Client: How does a binder grip a surface crowded with carboxylates, which are costly to strip of water, beside a small hydrophobic patch? That is the problem at this site on archease from Methanopyrus kandleri.

The target is: MPWEEIEHTADAAFRVWADTPEDLLVEAAKALFDLITDLDAVEPEEEVEIEAEGGDLVELLHDWLEEIHFRHEIDGMLFSDFEVKELKKEEGWKVRGVARGEPYDPDRHPFHTEVKAVTYHNMKVEREDGRWVAEYVVDL

The starting minibinder is: SSLMGRIIKIILRKLLPILKAMLEKYEAMGEDKNETEEQRMQRHHIVKTLKHMIYIAEYIIRILSQ

Consultant: Every structure and effect here comes from computational prediction, not measurement. I label target residues as such; all others belong to the binder. The template is the best design so far.

Client: The starting design has no reliable pose, so its contacts are unknown. Hypothetically, would K48H, H52Y and Y59L, all in helix 2, make binding worse or better?

Consultant: Worse, by prediction. There is still no dependable pose to explain why.

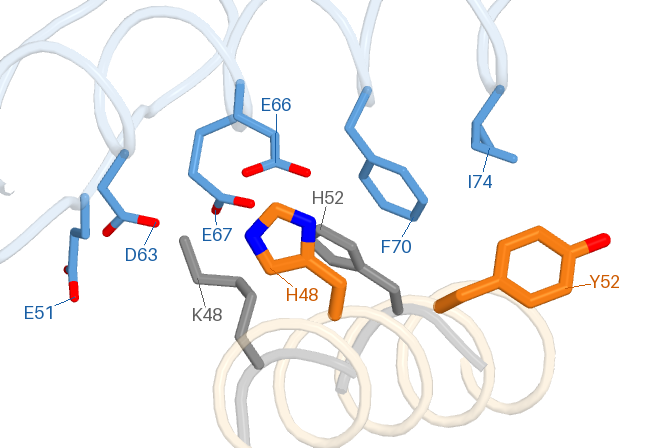
K48H and H52Y, with old side chains gray, new ones orange, and target E51, D63, E66, E67, F70 and I74 blue. The close-ups each come from a single predicted structure, whose polar contacts are dashed; the discussion ignores those that don't recur across predictions.

Client: What is your verdict on Y59K alone: help, hindrance or neither?

Consultant: A large predicted help, and it becomes the template. The binder now docks convincingly, with K59 lying against target I74 and forming a salt bridge with target D75. Lysine probably suits this spot by offering a hydrocarbon stem and a positive tip.

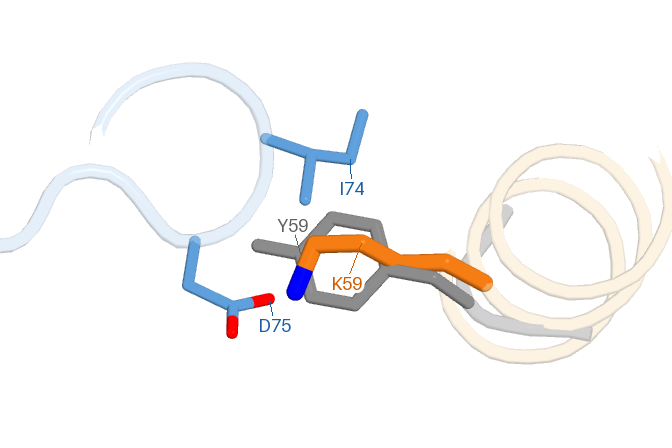
Y59K with target I74 and D75.

Client: K48 pairs with target D63, E66 and E67, while H52 hydrogen-bonds to target E67 and touches target F70. Is a variant with K48H, H52F and K59Y a stronger binder?

Consultant: No, it is predicted to be far weaker, with no settled pose. Undoing the lysine at 59 could explain that by itself.

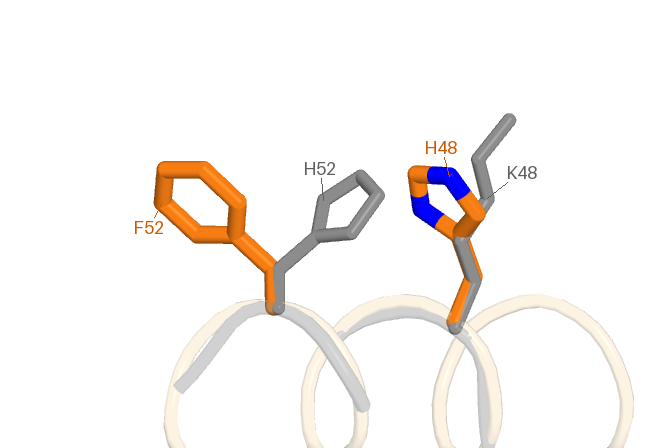
K48H and H52F, with the old binder laid onto the new pose.

Client: M41, in helix 2, rests against target E59. Does M41R give the target a stronger partner?

Consultant: No, an equivalent one in the model, so M41 stays. Arginine touches target E59 without forming a salt bridge, and K48 loses its bridge to target E67.

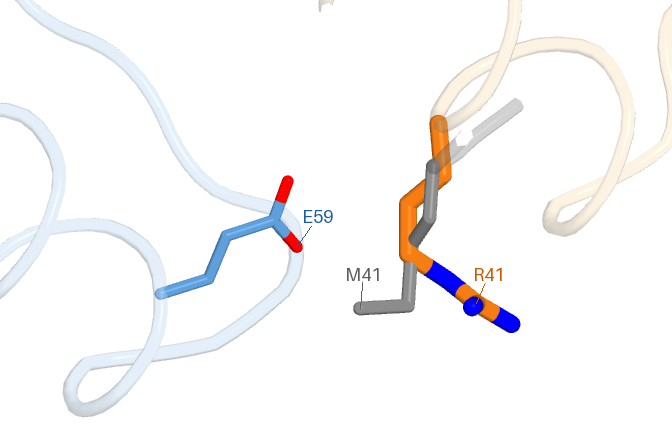
M41R with target E59.

Client: M29 in helix 1 and I61 in helix 2 make no lasting target contact. Would M29Q with I61L make binding worse or better?

Consultant: Neither, as computed, and the template stands. The new residues also stay off the target, though K48's bridge to target E67 drops out.

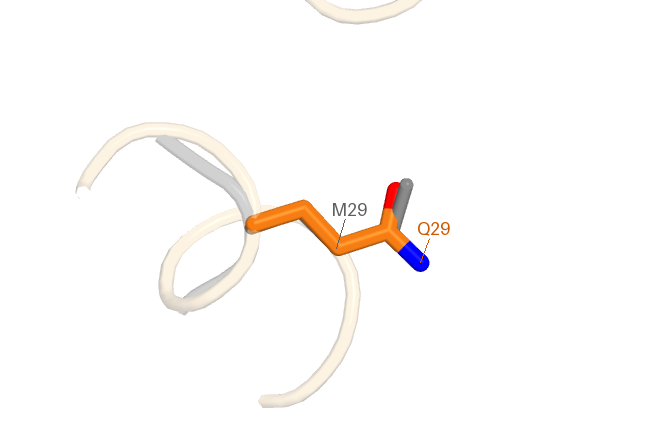
M29Q, with no target residue close enough to draw.

Client: I60, in helix 2, is also out of contact. Is I60L a help or a hindrance?

Consultant: Neither, really, in the prediction, so it is not kept. Leucine gains no contact, and losing the contacts of M41 with target E59 and K48 with target E67 apparently costs little.

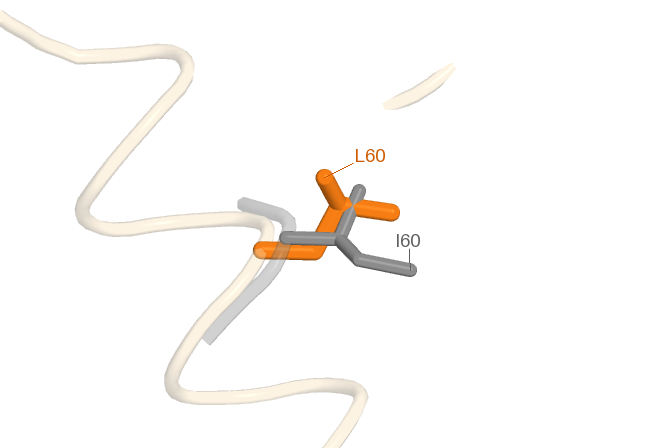
I60L, with no target residue close enough to draw.

Client: Y55, in helix 2, nestles against target F70, R71, I74 and D75, hydrogen-bonding to that arginine and aspartate. Is the Y55H variant stronger?

Consultant: No, it is expected to be far weaker, and its docking becomes uncertain. Histidine is probably too short to cover the patch and reach both polar partners.

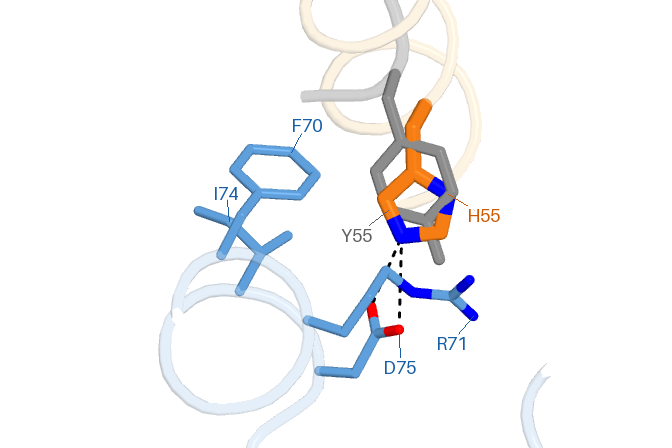
Y55H with target F70, R71, I74 and D75.

Client: K14 and K20, in helix 1, have no consistent target contacts. Does K14L with K20Y make a stronger partner?

Consultant: Yes, a stronger predicted partner, and both enter the template. Neither new residue engages the target. H52 now also leans on target E67 while K48 loses its bridge there, but these shifts do not clearly explain the gain.

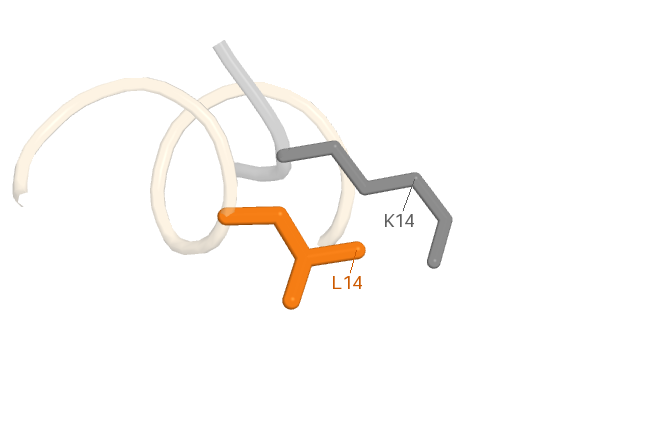
K14L, with no target residue close enough to draw.

Client: R40, in helix 2, forms a salt bridge with target E59, and Y55 hydrogen-bonds to target R71 and D75. Would R40D with Y55F be worse or better?

Consultant: Far worse in the model, with no trustworthy pose. Aspartate would set acid against acid, and phenylalanine lacks the hydrogen-bonding hydroxyl. Either could be responsible.

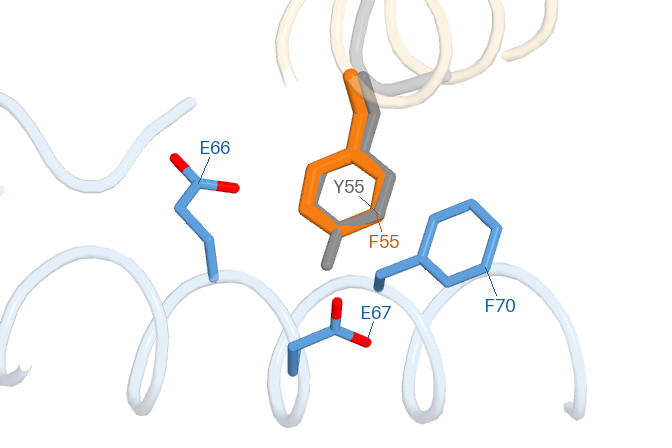
Y55F with target E66, E67 and F70, the old binder laid onto the new pose.

Client: K25 in helix 1 and D32 in the loop sit off the interface, while M41 touches target E59. Your verdict on K25I, D32N and M41R?

Consultant: A slight predicted help, and all three are carried forward. Only R41 meets the target, again at its E59. The contacts offer no explanation, and M41R alone is neutral on the earlier template, so no single substitution earns the credit.

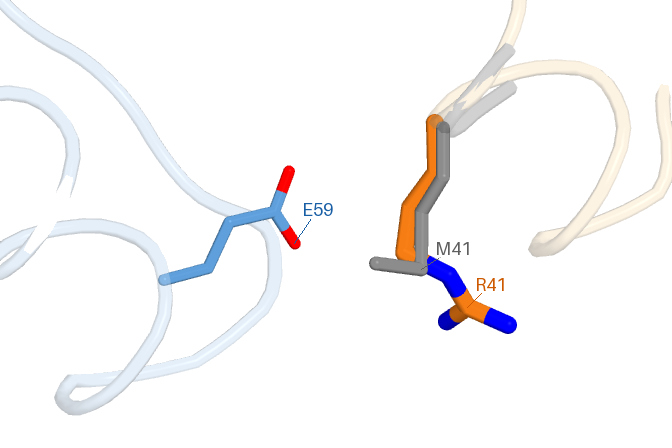
M41R with target E59.

Client: With R41 resting on target E59, is the R41P variant stronger?

Consultant: No, far weaker by prediction. That contact disappears, although K33 gains a bridge to target E91 and K48 settles against target E66. Proline lacks a backbone amide hydrogen and probably distorts helix 2, whereas methionine and arginine both suit helices.

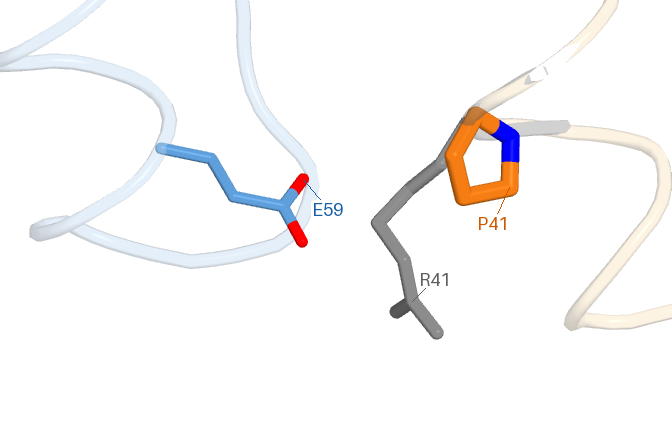
R41P with target E59.

Client: L14 has no regular contact, and K48 bridges to target D63 and E66. Does L14I with K48R make a stronger partner?

Consultant: No, a weaker one, as modelled. R48 keeps the bridge to target D63 but merely touches target E66, and H44 lets go of target E53. The bulkier charged group may fit poorly, though I14, still out of contact, could also weaken its helix.

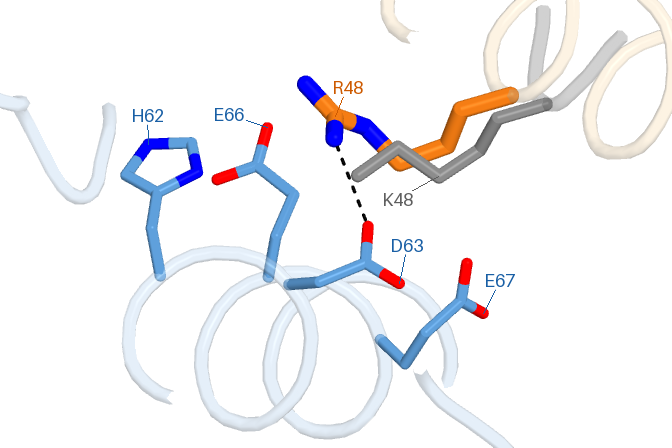
K48R with target H62, D63, E66 and E67.

Client: H44, in helix 2, hydrogen-bonds to target E53 and D63, while H52 and Y55 both touch target F70. Would H44E, H52G and Y55N be worse or better?

Consultant: Far worse, the prediction says, leaving no credible pose. Charge repulsion, a helix loosened by glycine and lost aromatic packing are all plausible causes.

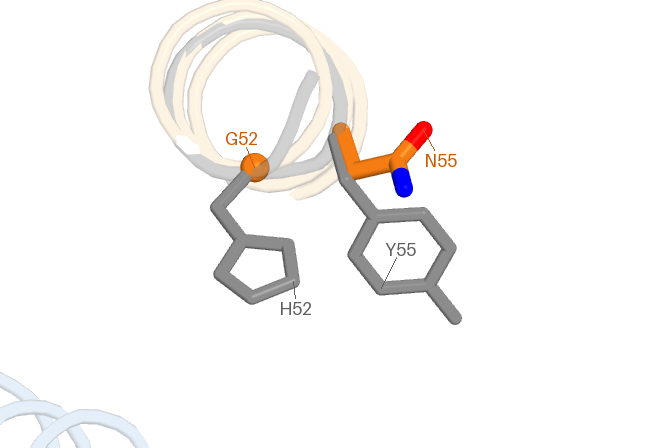
Y55N and H52G, with the old binder laid onto the new pose.

Client: Y55 and its neighbour I56 both cover target F70 and I74. Is Y55A with I56V a help or a hindrance?

Consultant: A large predicted hindrance. V56 keeps both contacts, but A55 touches only target F70, and K59 trades its bridge to target D75 for a hydrogen bond to the backbone of target I74. Losing tyrosine seems the likelier cause, although this trial does not isolate it.

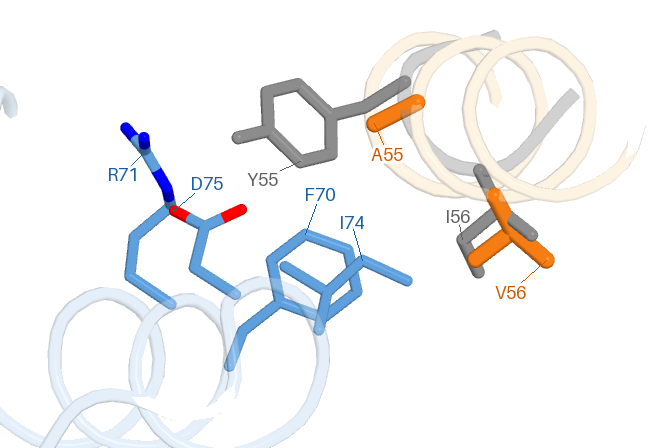
Y55A and I56V with target F70, R71, I74 and D75.

Client: Given that I56 sits on target F70 and I74, is the I56W variant stronger?

Consultant: No, it is computed to be far weaker. Tryptophan retains target I74 but loses target F70, suggesting that its broad ring fits this patch poorly.

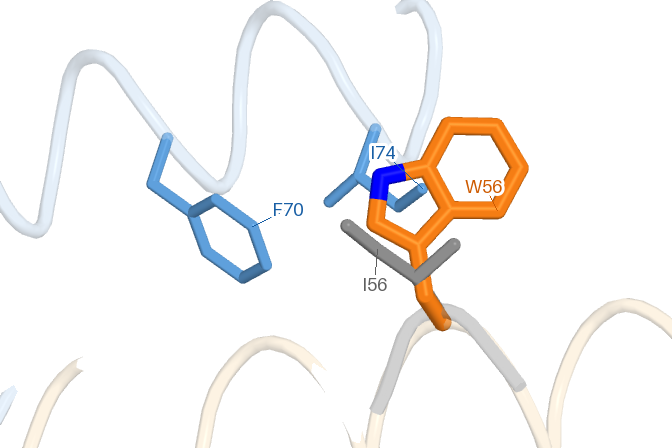
I56W with target F70 and I74.

Client: Neither A21, in helix 1, nor I61 holds on to the target. Does A21E with I61L make a stronger partner?

Consultant: No, an equivalent one by prediction, so the template stays. Both remain out of contact, and new bridges from K33 to target E91 and R41 to target D56 bring no evident benefit.

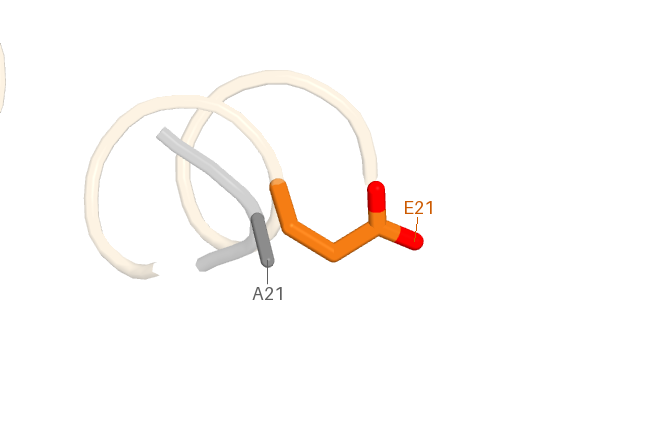
A21E, with no target residue close enough to draw.

Client: K48 pairs with target D63 and E66, and H52 meets target E67 and F70. Would K48H with H52L be worse or better?

Consultant: Far worse as modelled, with no reliable docking even though K59 is present. Mostly neutral histidine is probably a poor replacement for lysine, and leucine's side chain cannot hydrogen-bond. Their shares of the loss are unknown.

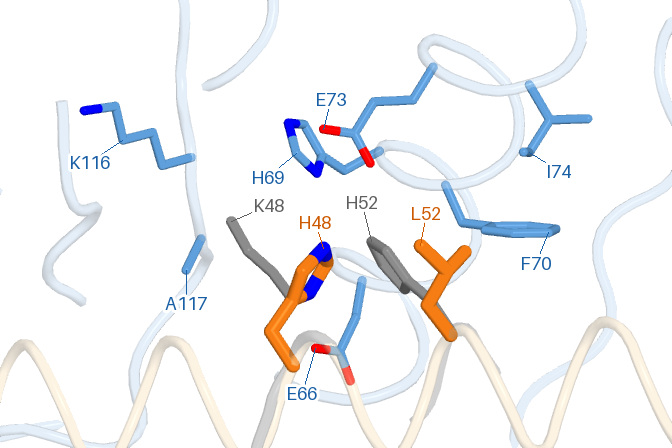
K48H and H52L with target residues including E66, F70 and I74, the old binder laid onto the new pose.

Client: R40 bridges to target E59, and H44 bonds to target E53 and D63. Your verdict on R40N with H44Y?

Consultant: A large hindrance in the prediction. N40 loses the bridge, and Y44 touches target E53 and D63 but hydrogen-bonds only to the latter. R41 also leaves target E59, and Y55 loses its packing against target R71. Weaker pairing with the acids probably contributes.

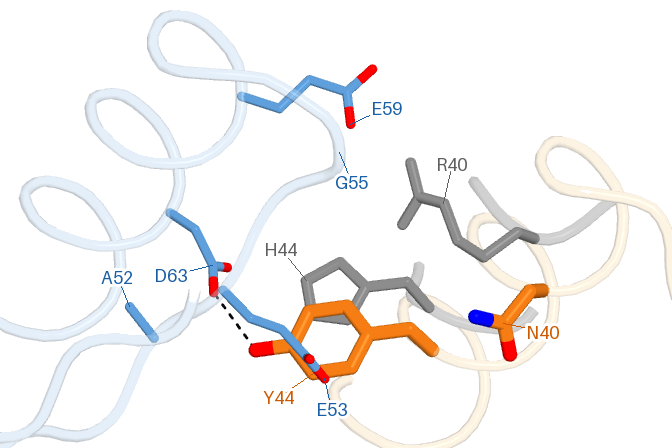
H44Y and R40N with target A52, E53, G55, E59 and D63.

Client: Does H44Y alone, replacing that same link between target E53 and D63, make a stronger partner?

Consultant: No, a weaker one is predicted. The hydrogen bond to target E53 is again missing, perhaps because histidine's two ring nitrogens span these acids better than one hydroxyl. The milder loss here suggests that R40N adds harm of its own.

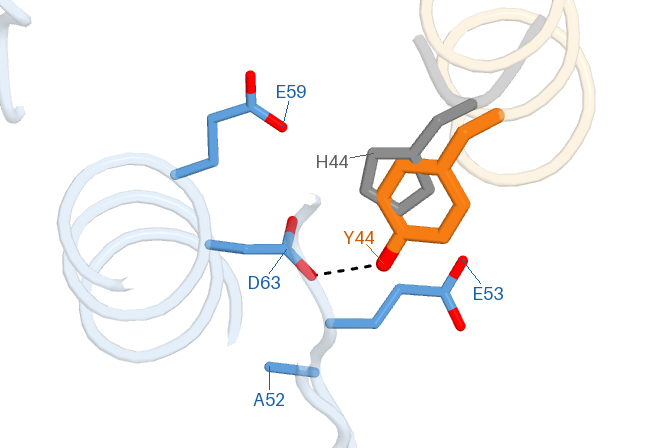
H44Y with target A52, E53, E59 and D63.

Client: Which design comes out best overall?

Consultant: The template carrying K14L, K20Y, K25I, D32N, M41R and Y59K. It has a confidently modelled interface and is predicted to bind far better than the start.

Its sequence is: SSLMGRIIKIILRLLLPILYAMLEIYEAMGENKNETEEQRRQRHHIVKTLKHMIYIAEKIIRILSQ

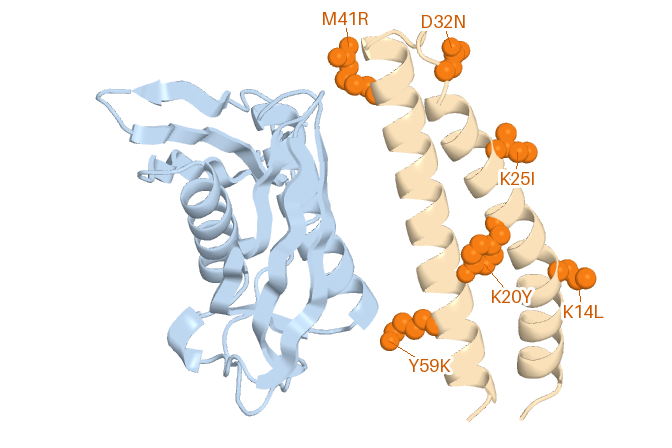
The final complex, with the target pale blue, the binder pale orange and side chains that differ from the start as orange spheres.

Client: So what does this target want from a binder?

Consultant: The predictions favor one helical face that meets the acids with positive charges and hydrogen bonds: R40 for target E59, H44 for target E53 and D63, K48 for target D63 and E66, and H52 for target E67. Positions 40, 48 and 52 change only alongside others, so their individual preferences are less certain.

Around target F70 and I74, they favor tyrosine at 55, whose ring packs while it bonds to target R71 and D75, a compact hydrophobic residue such as isoleucine at 56, and lysine at 59 to pair with target D75.

They disfavor proline within this helix, tryptophan at 56, tyrosine at 44 or 59, smaller residues at 55 and, probably, new acids facing the target's own. Substitutions away from the interface can help, but the largest predicted effects follow changes to this face of helix 2.